User: The target is a DNA-binding transcriptional regulator of the ArsR family, from Bacillota, possibly a single domain: MRNLNDMTEYIEKAELLKTVAHPVRLCIVQGLMEQGECNVNHMQSCLHIPQSTISQHLAKMRSGGVLKCRREGVEVYYQVANEVICQVVRALFSKSGGA

The starting design is a 72-residue minibinder: SISKEEIKKLAEFYKKIYRELYSYLKRVSRIRAIRLKLAYERLQKVIKEDEDEEQIYLDFLAFKQDIIDILN

A model of the two together, with the target as the first chain:
């Protein structure tokens, strides 16, 4: 067990996990992993959630280190930017080995 | 739409809130103080990357939510 006098690394990892611990955010992350990238209008049409709500989730995940974005004209496109999160999401949604 | 002047005022406001809240949390919860410090560092990073005031405003809304979550 590591020395607990410096908890920063554990807190960083916990905050990363908390960032995706939300049904809408998991759905967005999984969709982005499948499609590569997506803009807000496309997400709204798929999720049937108000654009302002989606934008807030995206901003949270970007500041939390899960997503990155790029601007193309007036559109903002998002993609997953964290390999650990990709591995976690794959694990959460994978079938167990025995069928 | 939000102006550059309004963004400057938001930045000053949240810097003051961060300093006051961090000082308080250091006395009562080391873990919450660290969570707040990390959240503020992430805010500073994404603000530098943003190109327009509406994106920066959304970054401040995300930080506001971080504060609410830390205090719960």
């Amino acid at each position: 067990m590591r020395n607990l006098n410096d908890m920063t690394e554990y807190i960083e990892k916990a905050e990363l996990l908390k960032t995706v611990a939300h049904p809408v955010r998991l759905c967005i992350v999984q969709g982005l992993m499948e499609q590569g990238e997506c803009n807000v209008n496309h997400m709204q049409s798929c999720l049937h959630i108000p654009q302002s709500t989606i934008s807030q989730h995206l901003a949270k995940m970007r500041s939390g280190g899960v997503l990155k974005c790029r601007r193309e004209g007036v559109e903002v496109y998002y993609q997953v930017a964290n390999e650990v999160i990709c591995q976690v999401v794959r694990a959460l949604f994978s079938k167990s080995g025995g069928a | 739409s939000i102006s550059k002047e309004e963004i400057k005022k938001l930045a000053e406001f949240y810097k003051k809130i961060y300093r006051e809240l961090y000082s308080y949390l250091k006395r009562v919860s080391r873990i919450r103080a660290i969570r707040l410090k990390l959240a503020y560092e992430r805010l500073q990073k994404v603000i530098k990357e943003d190109e327009d005031e509406e994106q920066i405003y959304l970054d401040f809304l995300a930080f506001k939510q971080d504060i609410i979550d830390i205090l719960n």

Where do they meet?

Advisor: The binder's second helix runs past target Ile11, Glu12 and Glu15 toward Arg62 and Ser63. The following loop reaches target Arg71, on a strand, and the third helix faces target Ser55, Ala59 and Lys60. All structures and outcomes here are computed, and none is measured.

User: The first round mutates the binder with A62V, in the third helix. What happens?

Advisor: The modelled interface improves. Ala62 rests against target Ala59, while valine reaches target Lys60 as well, probably filling a little spare room. This becomes the parent sequence.

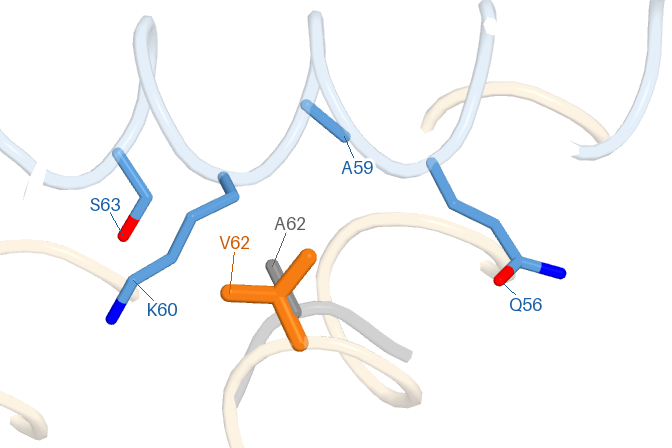
A62V beside target Gln56, Ala59, Lys60 and Ser63, with the old side chain gray, the new one orange and target residues blue. These views use one predicted model apiece and draw its polar contacts as dashes; the text counts only contacts that most of the models share.

User: What about L38H, in the second helix?

Advisor: It is predicted to bind worse and is dropped. Leu38 lies against target Glu12, and histidine touches Glu15 too. Despite the added contact, a polar ring may suit this spot less than leucine's hydrophobic chain.

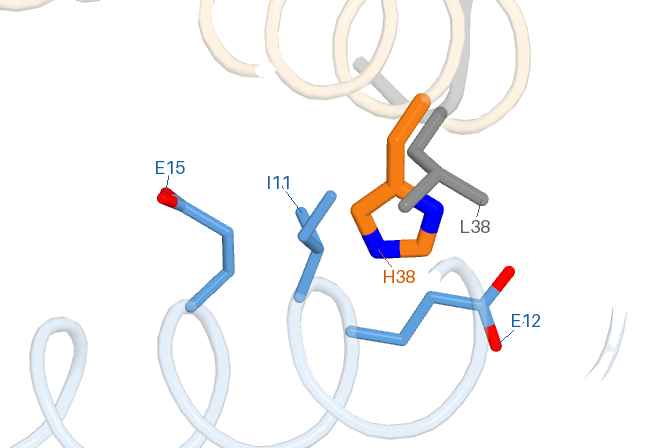
L38H with target Ile11, Glu12 and Glu15.

User: And D66Y, in the third helix?

Advisor: The design ranks far lower, so Asp66 stays. The aspartate forms a salt bridge with target Lys60, whereas the tyrosine variant cannot be placed reliably on the target. Lost charge pairing and added bulk are both plausible causes.

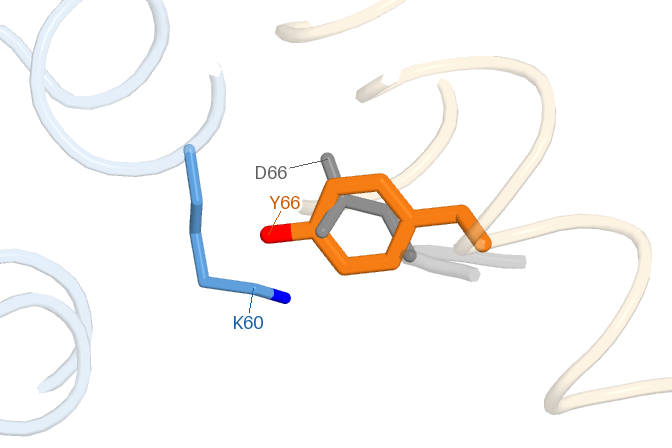
D66Y with target Lys60.

User: How do R30H and L38A fare together in the second helix?

Advisor: Predicted binding is much weaker, and neither is kept. Arg30 only grazes target Leu4 and Met7, and histidine grazes just Leu4. Ala38 gives up leucine's contact with target Glu12 and finds no lasting replacement. That looks like the greater loss, but the effects of the two mutations cannot be separated.

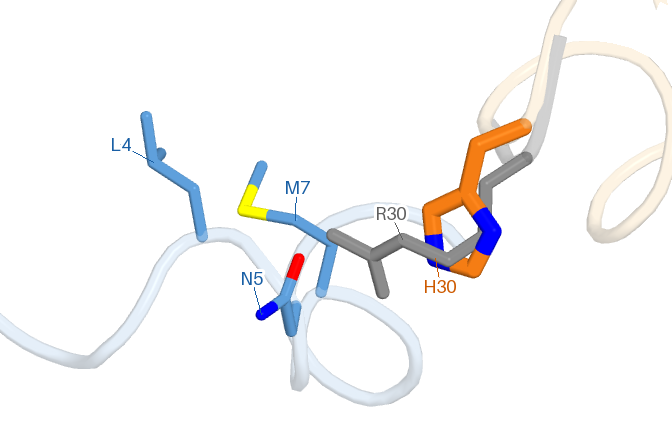
R30H with target Leu4, Asn5 and Met7.

User: What does E51L do in the loop?

Advisor: It is predicted to be tolerated, ranking about level with the parent sequence, which stays in place. Glu51 lies along target Arg71 and forms a salt bridge with it, while leucine merely brushes Arg71 and Cys69. The bridge therefore seems dispensable.

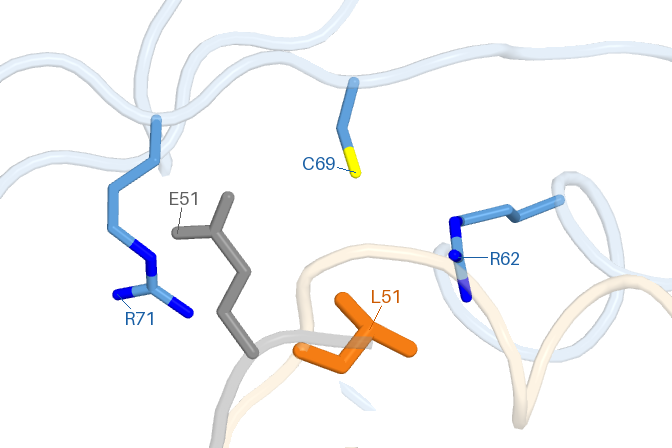
E51L with target Arg62, Cys69 and Arg71.

User: And E51D at the same position?

Advisor: The modelled interface deteriorates, so the mutation is discarded. Aspartate keeps the salt bridge to target Arg71 but no longer lies along that residue. Since uncharged leucine is tolerated, side-chain reach or nonpolar surface may count for more here than charge.

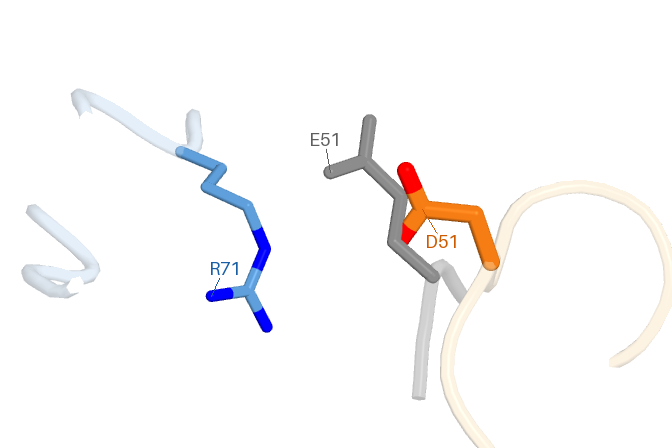
E51D with target Arg71.

User: Back in the third helix, what comes of V62Y?

Advisor: It is predicted to be severely damaging. Val62 sits against target Ala59 and Lys60, but with tyrosine no dependable binding arrangement emerges. The ring is probably too large for the space, and valine stays.

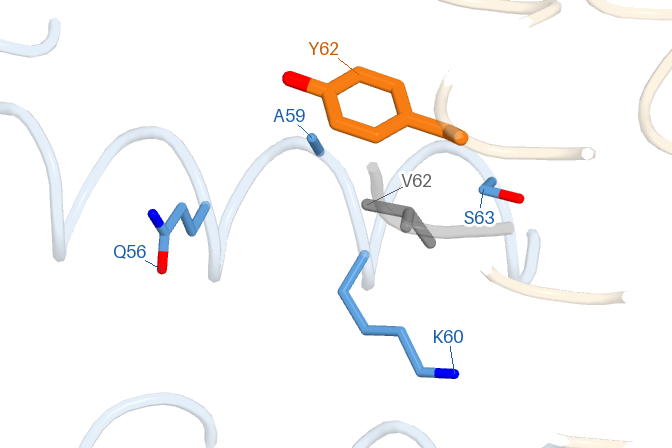
V62Y with target Gln56, Ala59, Lys60 and Ser63.

User: How about V62K?

Advisor: This also ranks far below the parent sequence and is dropped. Valine's fit against target Ala59 and Lys60 gives way to an uncertain placement of the binder. Lysine is long and would bring positive charge near target Lys60, so size and repulsion could both contribute.

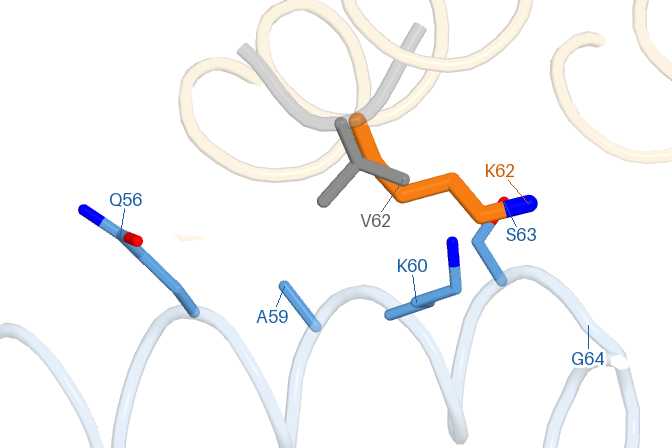
V62K with target Gln56, Ala59, Lys60, Ser63 and Gly64.

User: What is the result of L58F, one helical turn away?

Advisor: The design is predicted to bind far worse, so Leu58 remains. Leucine lightly touches target Ser55, Gln56 and Ala59. Phenylalanine presses more firmly on Ser55 and Gln56, but the backbone hydrogen bond from binder Val46 to target Arg62 disappears. The ring may wedge the binder out of position.

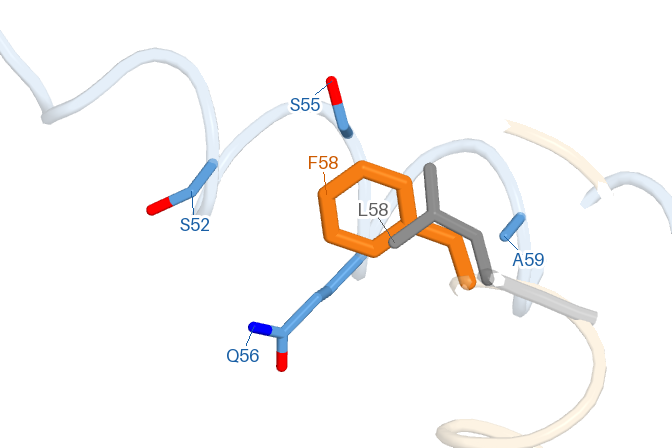
L58F with target Ser52, Ser55, Gln56 and Ala59.

User: And R42H, in the second helix?

Advisor: Predicted binding is weaker, and Arg42 is retained. Arginine lies across target Ser63 and Gly64, while the shorter histidine only skims Ser63. Binder Leu58 settles closer to target Ser55 and Ala59, apparently without making up for the lost reach.

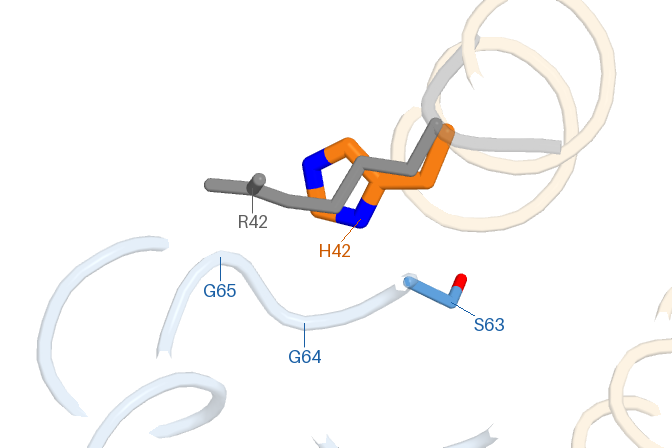
R42H with target Ser63, Gly64 and Gly65.

User: Does I31V, in that same helix, change anything?

Advisor: The ranking is essentially unchanged, and the parent sequence keeps Ile31. Both side chains make hydrophobic contact with target Ile11, so the extra carbon seems unnecessary. Binder Arg42 gains a hydrogen bond to the backbone of target Gly64, with no evident benefit.

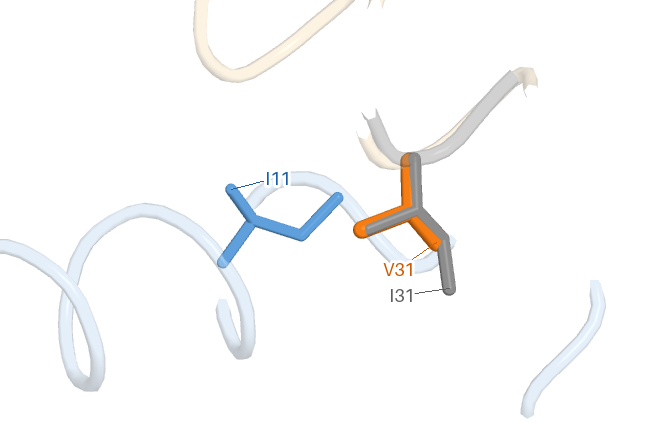
I31V with target Ile11.

User: What follows from V46A, late in the second helix?

Advisor: The modelled interface deteriorates sharply, so Val46 stays. Valine nestles against target Arg62 and hydrogen-bonds to it through the binder's backbone. The alanine variant has no well-defined position on the target. Alanine has the same backbone atoms, which suggests that valine's side chain helps hold the arrangement together.

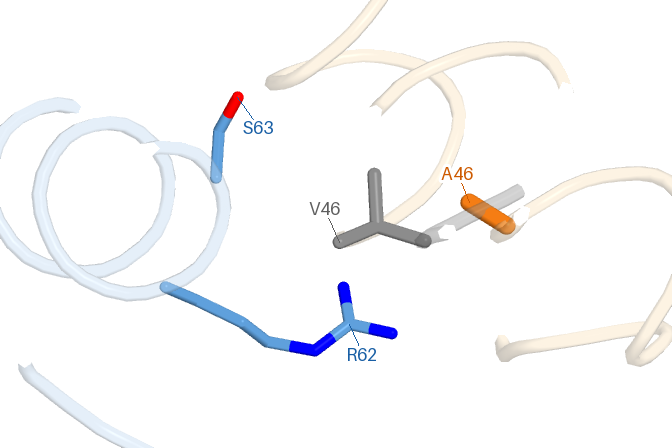
V46A, laid onto the earlier design's pose, with target Arg62 and Ser63.

User: How does Q55N, in the third helix, compare?

Advisor: It ranks lower and is set aside. Gln55 brushes target Arg62, Arg71 and Tyr78, but the shorter asparagine brushes only Arg71. Binder Leu38 gains contact with target Ile11, and binder Val46 replaces Arg42 against target Ser63, yet Val46 loses its hydrogen bond to target Arg62. Glutamine's length may help steady this region.

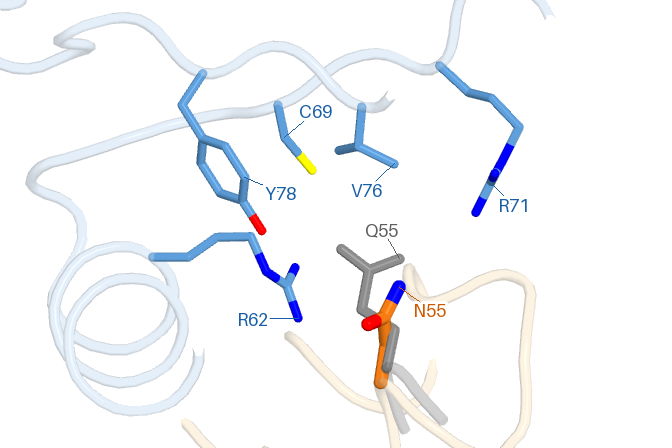
Q55N with target Arg62, Cys69, Arg71, Val76 and Tyr78.

User: What about R35W, in the second helix?

Advisor: This mutation is predicted to be highly damaging and is not kept. Arg35 lies against target Glu15 and forms a salt bridge with it, despite the like charge of target Lys18 nearby. Tryptophan touches target Ile11 and Glu15 and hydrogen-bonds to Glu15, but the charge pair is gone. So are binder Ile31's contact with Ile11 and binder Val46's hydrogen bond to target Arg62, suggesting that the ring displaces the helix.

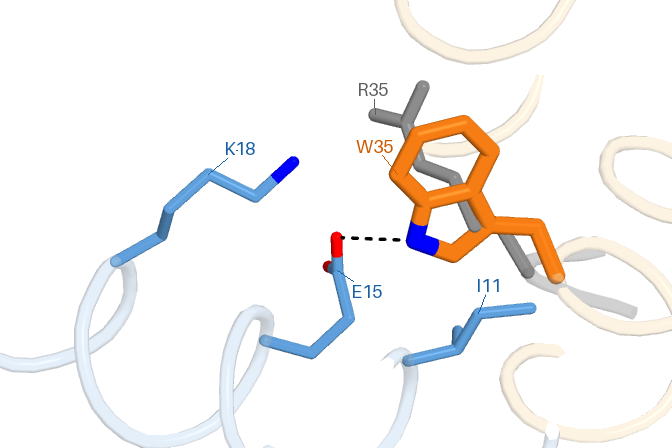
R35W with target Ile11, Glu15 and Lys18.

User: What happens with E51L in the loop plus I56A in the third helix?

Advisor: The pair is predicted to be advantageous and gives the new parent sequence. Leu51 trades glutamate's salt bridge with target Arg71 for close contact with target Cys69, Arg71 and Val76. Binder Leu38 now meets target Ile11 and binder Gln55 leans on target Arg62, although binder Glu49 loses its bridge to Arg62.

Neither Ile56 nor Ala56 has a consistent contact with the target. Since E51L alone is neutral, the smaller residue may act indirectly, letting the loop settle against the target's strands. I56A is not tested alone.

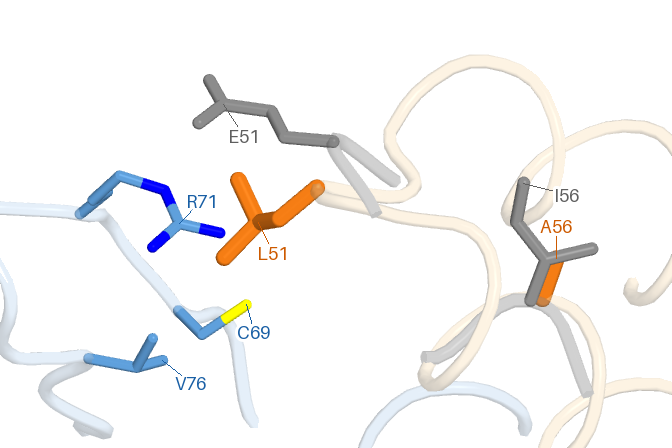
E51L, made together with I56A, with target Cys69, Arg71 and Val76.

User: And D50A, in the loop?

Advisor: Predicted binding is stronger, and the mutation joins the parent sequence. Asp50 forms a salt bridge with target Arg62, whereas alanine hardly reaches it, so the contacts do not explain the gain. Perhaps the charge is redundant, since binder Asp59 also pairs with Arg62.

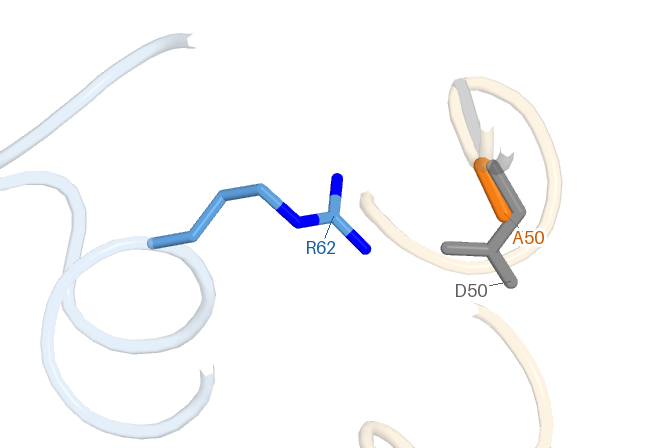
D50A with target Arg62.

User: Which design is best overall?

Advisor: The one carrying D50A, E51L, I56A and A62V, which ranks far above the start and has a confidently predicted interface: SISKEEIKKLAEFYKKIYRELYSYLKRVSRIRAIRLKLAYERLQKVIKEALDEEQAYLDFLVFKQDIIDILN

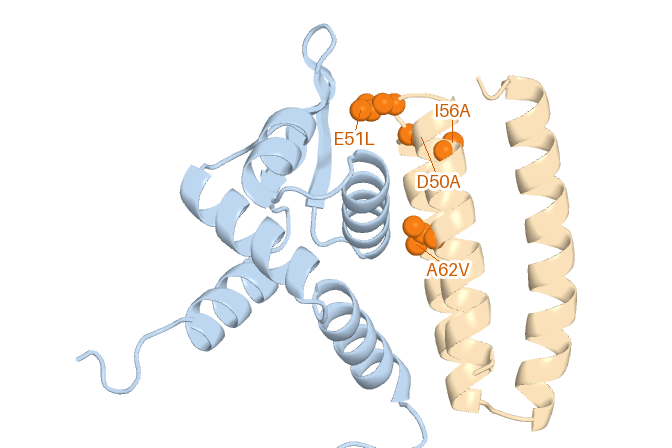
The whole final complex, with the target pale blue, the binder pale orange and side chains that differ from the start as orange spheres.

User: What does this target want from a binder?

Advisor: Along the binder's second helix, the predictions favor aliphatic residues around target Ile11: isoleucine or valine at 31, Ile34, and Leu38, which also covers target Glu12. They favor arginine at 35 to pair with target Glu15 and at 42 to reach target Ser63.

Target Arg62 appears central, met by binder Val46, Gln55 and Asp59, with Gln55 also hydrogen-bonding to target Tyr78. In the loop, the favored combination is Ala50 and Leu51, supported by Ala56 in the next helix. Leu51 covers target Cys69, Arg71 and Val76, while binder Asp52 pairs with Arg71. The third helix does best with Leu58 against target Ser55, compact Val62 against target Ala59 and Lys60, and Asp66 opposite Lys60.

The predictions disfavor aromatic rings at binder positions 35, 58, 62 and 66, lysine at 62, histidine at 38 or 42, aspartate at 51, and the shorter Ala46 and Asn55. Overall, they reward well-fitted side chains and selected charge pairs, and an extra contact or salt bridge is no guarantee of a better design.